A phenylalanine on one of the target's helices is the landmark of this site, with a tyrosine on a nearby loop. The target is a protein tyrosine phosphatase from the Bacteroidota/Chlorobiota group, possibly a single domain of it, and the binder is an 83-residue minibinder.

Target sequence: MRILIICRANSCRSQMAEAILKRLDPGLIVRSAGPEPAEVVHPLTIQAMAEIGIDISQSSTTNINEFVNEDWDFVITVCDIAKESCPVFSGNVRNSIYLKFEDPLAYEGDDEFLMKLIRTTRAQIVNVFEDFYNEFITSK

Starting binder: NEYDEEEAEEIVEAVAASGRMSEEEARRLLRAAAEEDEELAQEFVEDIEEVRERTSDPEPYANQAYSNLRTLLLELRRKRRYQ

Backbone model:
């Protein structure tokens, strides 16, 4: 089962979703990417995942163009992406799903404040991706 | 910490300003959440008060209030699932 998770910058929300889904089932092939990737995974994203025992310190951001020619069982979009920025997939995509989360990095503030926002989004992602996993992956 | 209905009403208005939920629905859900787990509902209230203090813009505040309410409801559901 091959799952691609998409967010604009691939620095926070999609990184957390990829890591959470991989922990739910290590047998899945899970990747994340964005049309406008940031230079690095956000340091507070790494910290937030470390709090729940997941190490993504070696993860990098990836341009979605690396994946549009591959076949995917699921392509999951987790943020708003402008229609003009959305690539056309030439590979087979069996299912396209939209699971939006608010951007926790849209606010200015110190690390303590931003971490509270990231933890809120992390909790949503844990719940929503557990639901996705149980509904679409284990229900076969 | 005790759940403060006056503070909660201000947050209900913020959630409704997001345009994603009516005031009546937000009030009903938050009251039900507080009845189920007053401590968790109060944490939600305190977190949103901090967001209000840190932003002057009403739209990000409303969007975050809605997002935090969604998280509160999901966490309560998770607790019921694993009780």
């Amino acid at each position: 089962m091959r799952i691609l998770i998409i967010c604009r910058a691939n620095s926070c929300r999609s990184q957390m979703a990829e890591a959470i889904l991989k922990r739910l089932d290590p047998g899945l092939i899970v990747r994340s990417a964005g049309p406008e990737p940031a230079e690095v995974v956000h340091p507070l994203t790494i910290q937030a995942m470390a709090e729940i025992g997941i190490d993504i310190s070696q993860s990098s951001t990836t341009n979605i163009n690396e994946f549009v020619n591959e076949d995917w069982d699921f392509v999951i979009t987790v943020c708003d992406i402008a229609k003009e920025s959305c690539p056309v997939f030439s590979g087979n995509v069996r299912n396209s799903i939209y699971l939006k989360f608010e951007d926790p990095l849209a606010y200015e503030g110190d690390d303590e404040f931003l971490m509270k926002l990231i933890r809120t989004t992390r909790a949503q992602i844990v719940n929503v991706f557990e639901d996705f996993y149980n509904e679409f992956i284990t229900s076969k | 910490n005790e759940y403060d209905e006056e503070e909660a009403e201000e947050i209900v208005e913020a959630v409704a300003a997001s345009g994603r939920m009516s005031e009546e629905e937000a009030r009903r859900l938050l009251r039900a959440a507080a009845e189920e787990d007053e401590e968790l509902a109060q944490e939600f209230v305190e977190d949103i008060e901090e967001v209000r203090e840190r932003t002057s813009d009403p739209e990000p505040y409303a969007n975050q209030a809605y997002s935090n309410l969604r998280t509160l409801l999901l966490e309560l559901r998770r607790k019921r699932r694993y009780q």

Structures and outcomes here are all computed, not measured. At the start, binder helix 3 lies against target F113 and K116, while helix 4 runs from target Y107 past T120 and Q124 to D131. Each step is made on, and compared with, the current lead, initially the starting binder. Residues belong to the binder unless marked as the target's.

## Step 1: Along helix 4

What does P60->K + S67->A + T71->V do?

Result: The combination is computed to be strongly favorable and becomes the current lead. K60 keeps proline's contact with target Y107 and hydrogen-bonds to the backbone of target A106. S67 and T71 both hydrogen-bonded to target Q124; now A67 only grazes it, while V71 nestles against target T120, A123 and Q124. N63 gains contact with target E102, which loses its salt bridge to R20. Nonpolar packing may suit this stretch better than hydroxyl groups, but no mutation can be credited alone.

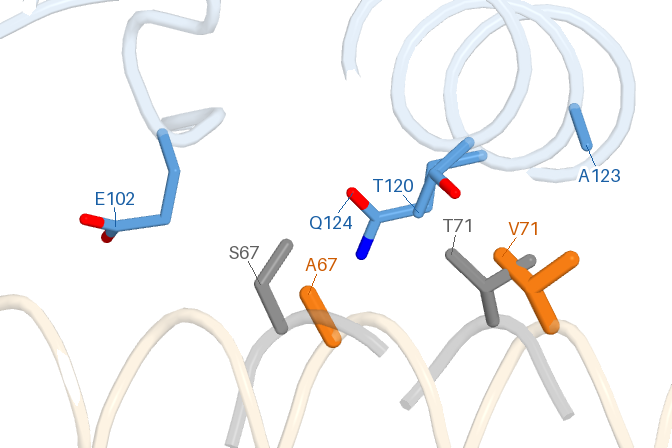
T71->V and S67->A near target E102, T120, A123 and Q124, with old side chains gray, new ones orange and target residues blue. The close-ups each come from a single predicted structure, whose polar contacts are dashed; a bond that most other predictions lack is treated as absent in the text.

## Step 2: Position 78

Does R78->K matter, late in helix 4?

Result: The swap is computed to be neutral, so the lead stays. R78 only brushes target V126 in the lead, and lysine makes no lasting contact, suggesting there is little to lose.

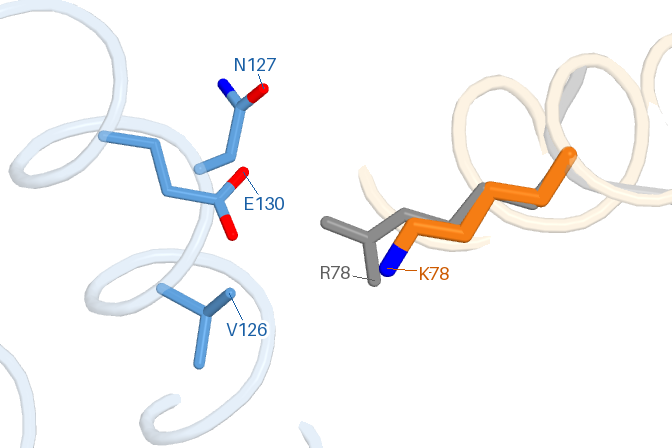
R78->K with target V126, N127 and E130.

## Step 3: Position 74

How does L74->N fare on helix 4?

Result: This variant is expected to be a weaker binder and is set aside. Both side chains rest against target N127, and R78 gains a hydrogen bond to it. Leucine's nonpolar surface probably serves better than an amide, which is costly to remove from water.

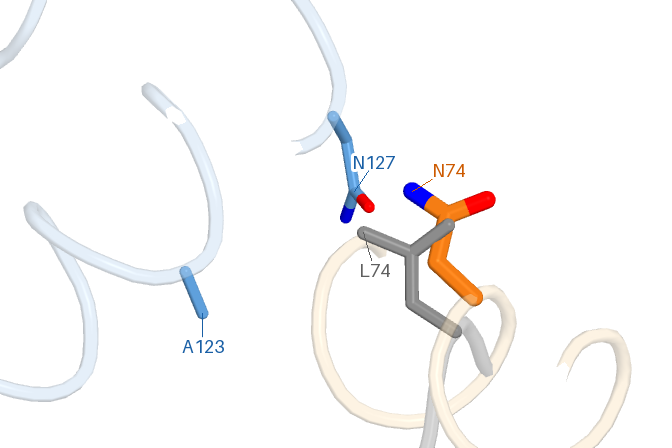
L74->N with target A123 and N127.

## Step 4: Positions 51 and 54

What happens with V51->I + R54->V in helix 3?

Result: The pair is computed to be strongly unfavorable and is dropped. In the lead, V51 fits against target Y107 and F113, and R54 lies on that same phenylalanine. The variant cannot be placed reliably. Isoleucine might crowd the rings, or valine at 54 might fall short of them.

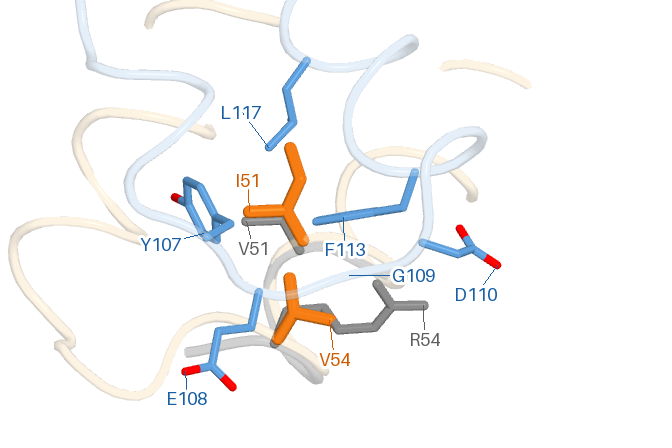
V51->I and R54->V, overlaid on the earlier pose, with target Y107, D110, F113 and L117.

## Step 5: Position 63

What is the effect of N63->Y on helix 4?

Result: A much weaker binder is expected, and the lead stands. Tyrosine touches target E102 as asparagine did, and N68 gains a hydrogen bond to target T120. However, K60 loses its bond to target A106, and Q64 leaves target Y107. The bulky ring may unseat the helix from the target loop.

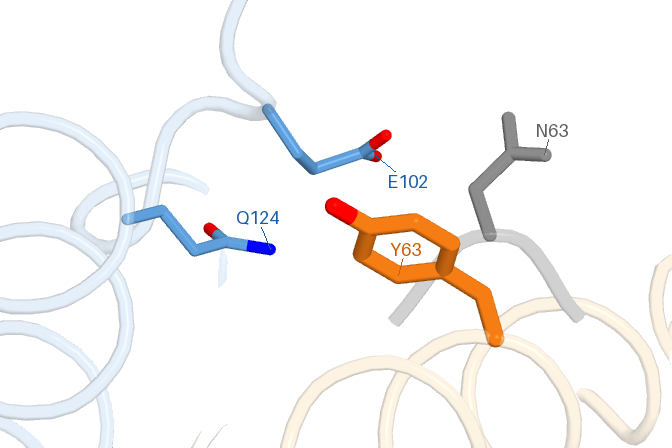
N63->Y with target E102 and Q124.

## Step 6: Positions 50, 68 and 78

How does E50->F + N68->K + R78->K compare?

Result: The set is computed to be highly unfavorable and is discarded. No dependable pose emerges. Phenylalanine cannot keep the salt bridge from E50, in helix 3, to target K116, and lysine adds length and charge where N68 skims target T120. R78->K was neutral alone, so suspicion falls on the other two.

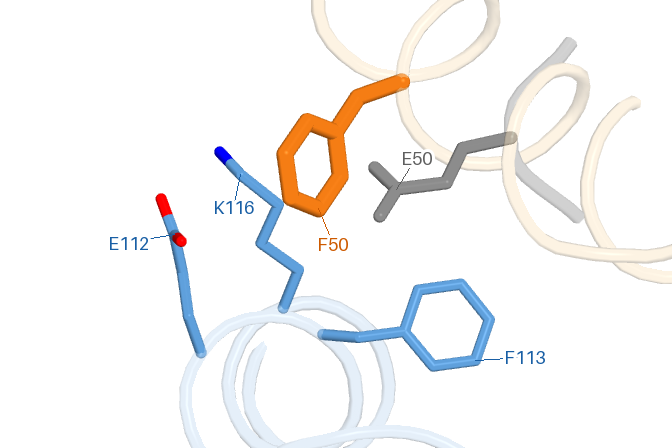
E50->F with target E112, F113 and K116.

## Step 7: Positions 63 and 67

What follows from N63->D + A67->F in helix 4?

Result: The variant is expected to be a far weaker binder and is not kept. Its placement is uncertain. Judging from the lead, aspartate would put negative charge beside target E102, and phenylalanine would need much more room than alanine near target T120 and Q124. Either could be responsible.

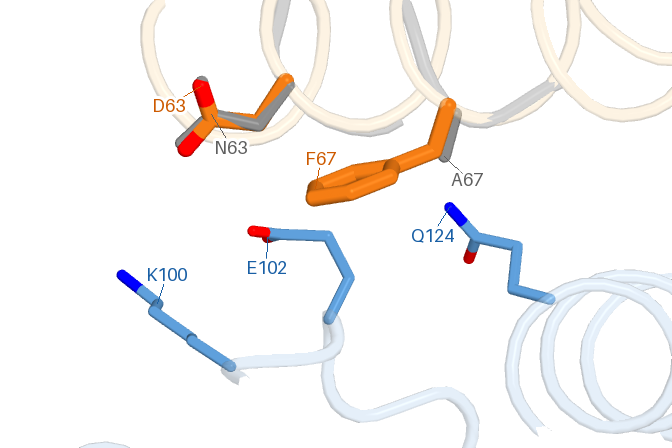
A67->F and N63->D, overlaid on the earlier pose, with target K100, E102 and Q124.

## Step 8: Positions 51 and 60

What does V51->A + K60->R bring?

Result: Together they are computed to be very unfavorable, leaving the lead unchanged. The prediction settles on no trustworthy pose. Alanine offers less surface to target Y107 and F113, while arginine's broad tip may not reproduce lysine's bond to the target A106 backbone. Their effects cannot be separated.

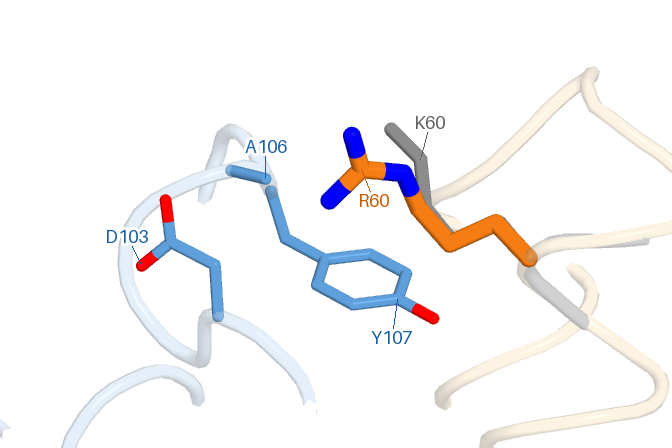
K60->R, overlaid on the earlier pose, with target D103, A106 and Y107.

## Step 9: Position 77

Does R77->S make a difference, late in helix 4?

Result: Predicted binding is essentially unchanged, and the lead keeps R77. Arginine only grazes target N127, and serine has no persistent contact, so the position seems peripheral.

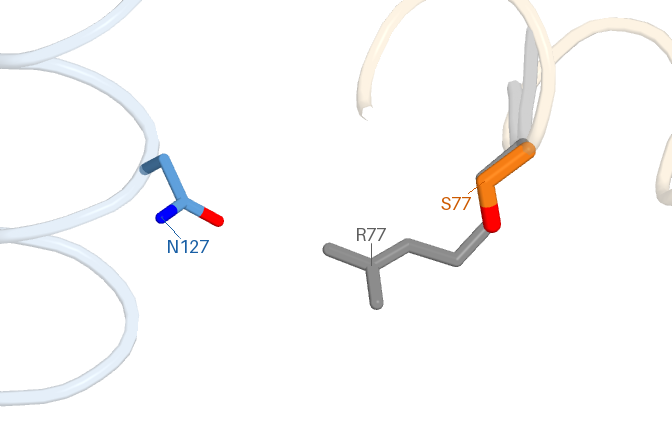
R77->S with target N127.

## Step 10: Position 50

How does the charge reversal E50->R play out?

Result: It is computed to be unfavorable and is not adopted. Arginine still leans on target F113, but the salt bridge with target K116 gives way to a meeting of positive charges. E43 pairs with that lysine instead, apparently without making up the loss.

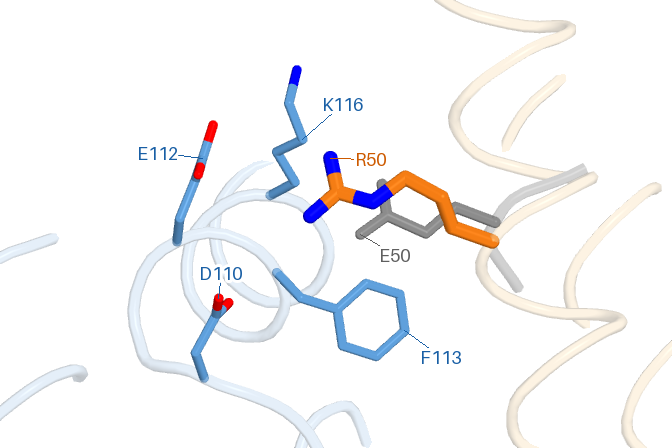
E50->R with target D110, E112, F113 and K116.

## Step 11: Position 54

What does R54->H do in helix 3?

Result: This design is expected to be a stronger binder and becomes the current lead. Both residues lie against target F113, so the contacts do not explain the gain. A compact, flat ring may suit the phenylalanine better than a long, flexible chain.

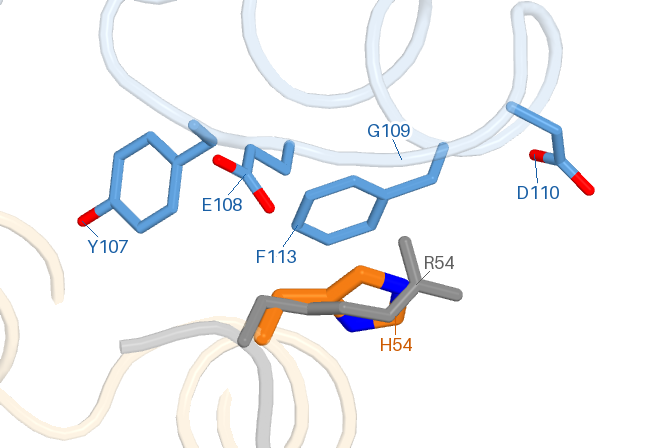
R54->H with target Y107, D110 and F113.

## Step 12: Positions 11 and 70

What comes of I11->T + R70->E?

Result: The pair is computed to be favorable, and both mutations enter the current lead. Position 11, in helix 1, makes no stable target contact before or after. Neither did R70 in helix 4, but E70 hydrogen-bonds to target Q124, whose amide can donate to a carboxylate. That bond is a plausible cause, though neither mutation is tested alone.

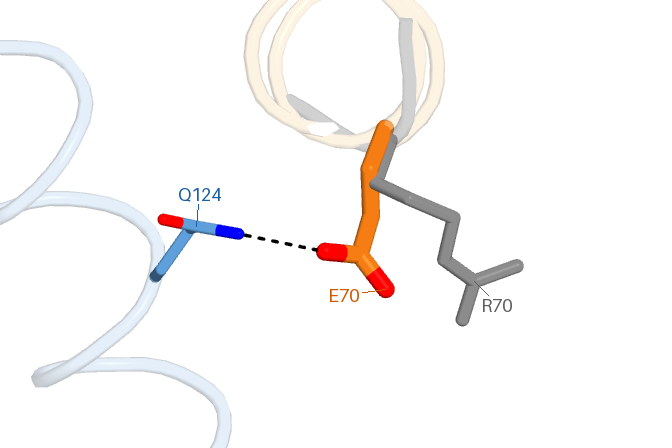
R70->E with target Q124.

## Step 13: Positions 64 and 67

How does Q64->Y + A67->N fare in helix 4?

Result: The outcome is computed to be strongly unfavorable, so the lead holds. The binder shifts on the target. Q64 touched target Y107 and L117, whereas Y64 meets target K116 and L117, and N67 hydrogen-bonds to target E102. V51 and T55 lose target Y107, and E50 leaves target F113 to approach the like-charged target E112. The larger side chains seem to displace the binder from the aromatic patch.

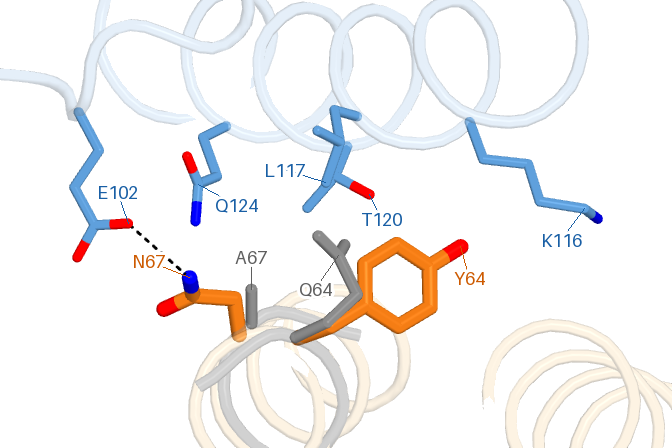
Q64->Y and A67->N, with the old binder overlaid on the new pose, near target E102, K116, L117, T120 and Q124.

## Step 14: Position 77

What about the charge reversal R77->E?

Result: It is computed to be neutral and is not carried forward. The faint contact with target N127 disappears. As with serine, this suggests that charge here matters little.

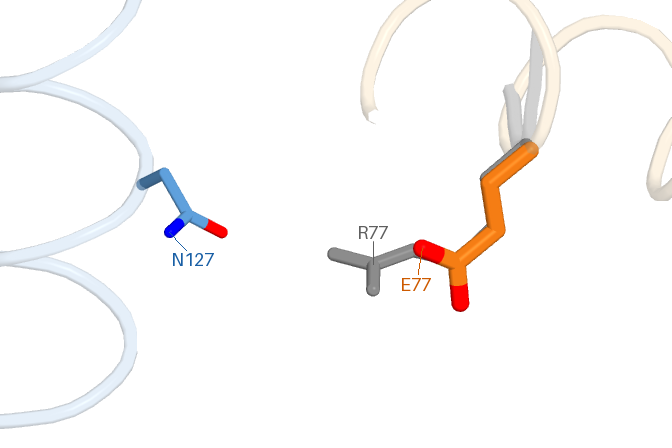
R77->E with target N127.

## Step 15: Positions 50, 51 and 68

What happens with E50->T + V51->A + N68->E?

Result: A far weaker binder is expected, and the set is discarded. No reliable pose is found. Threonine lacks the charge to pair with target K116, alanine offers less to target Y107 and F113, and glutamate brings charge near target T120. Any of these could contribute.

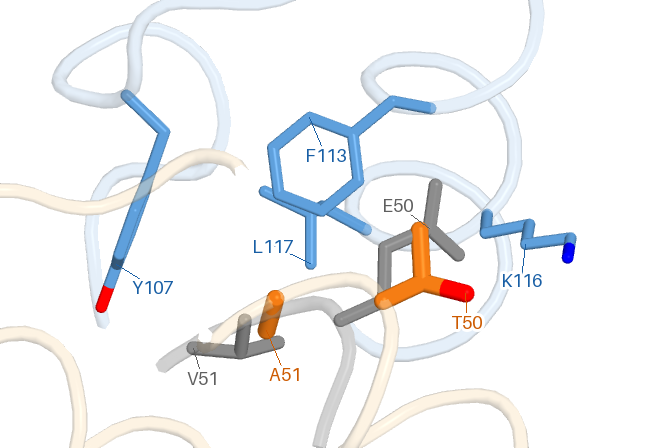
V51->A and E50->T with target Y107, F113, K116 and L117.

## Step 16: Positions 67, 68 and 78

How does A67->D + N68->L + R78->E compare?

Result: These helix 4 mutations are computed to be highly unfavorable together, and the lead remains. Replacing light contacts, D67 hydrogen-bonds to target Q124 and L68 presses on target T120, while E78 no longer reaches target V126. Partly burying aspartate's charge may cost more than its bond returns.

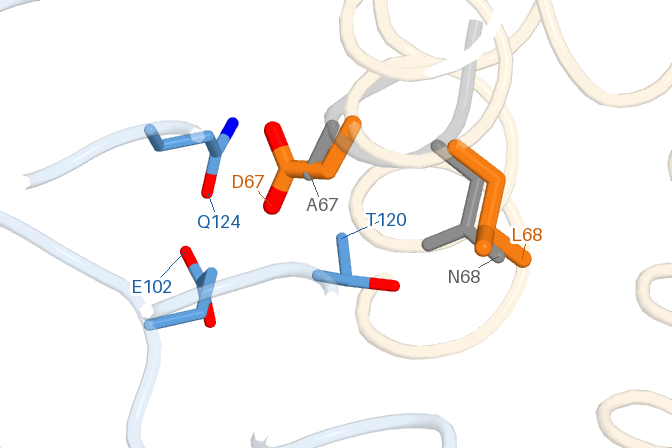
A67->D and N68->L with target E102, T120 and Q124.

## Step 17: Position 68

What does N68->L do alone?

Result: It is computed to be unfavorable and is set aside. Leucine makes fuller contact with target T120 than asparagine does, so the contacts leave the loss unexplained. The drop is smaller than in step 16, suggesting that A67->D, R78->E or both added to that one.

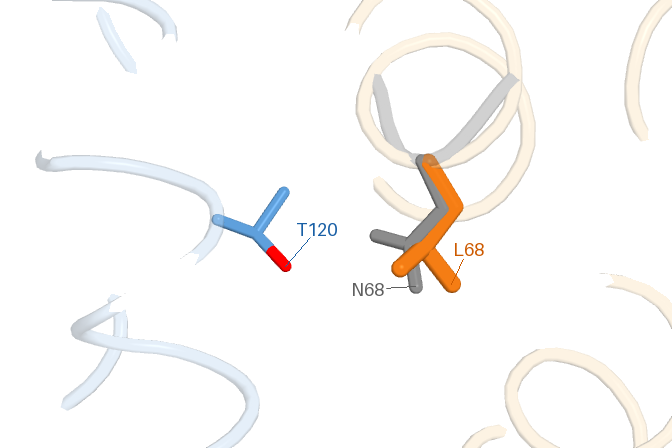
N68->L with target T120.

## Step 18: Positions 50 and 70

What is the effect of E50->W + E70->R?

Result: This variant is expected to be a much weaker binder and is not kept. Its pose is uncertain. It replaces the glutamates that pair with target K116 and Q124, and tryptophan adds bulk beside target F113. The share of each mutation is unknown.

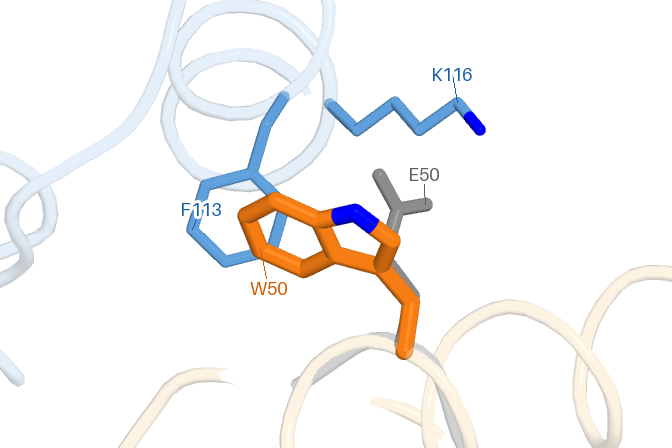
E50->W, overlaid on the earlier pose, with target F113 and K116.

## The final design

The overall best is the lead from step 12, carrying I11->T + R54->H + P60->K + S67->A + R70->E + T71->V. It has a confidently predicted interface and is expected to be a much stronger binder than the start.

Final binder: NEYDEEEAEETVEAVAASGRMSEEEARRLLRAAAEEDEELAQEFVEDIEEVREHTSDPEKYANQAYANLEVLLLELRRKRRYQ

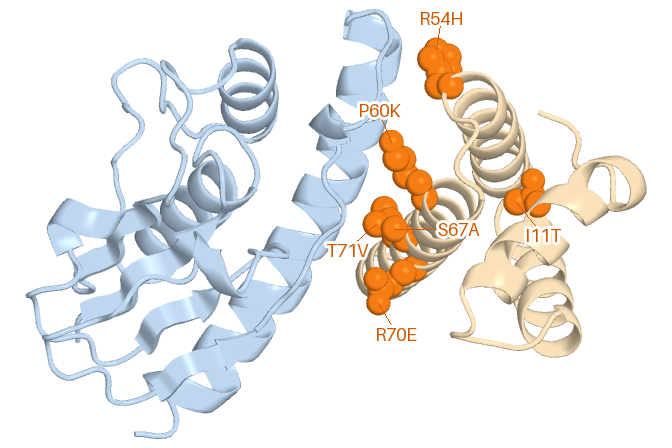
The final complex, with the target pale blue, the binder pale orange and side chains that differ from the start as orange spheres.

## What this target wants

The predictions favor a close fit around target Y107 and F113: valine at 51, histidine over arginine at 54, and T55, K60 and Q64 against the tyrosine. They also favor negative charge facing target K116, supplied by D47 and E50.

Along helix 4, the favored design has a small A67, nonpolar V71 against target T120 and A123, and E70 bonded to target Q124, though support for these, and for K60, comes from combined mutations. Leucine is preferred to asparagine at 74, against target N127. Positions 77 and 78 tolerate the single swaps tried.

The predictions argue against arginine at 50, tyrosine at 63 and leucine at 68. Less certainly, they discourage resizing V51 or enlarging 64 and 67. Extra contacts alone do not ensure better predicted binding, and the variants that loosen the hold on target Y107 fare especially poorly.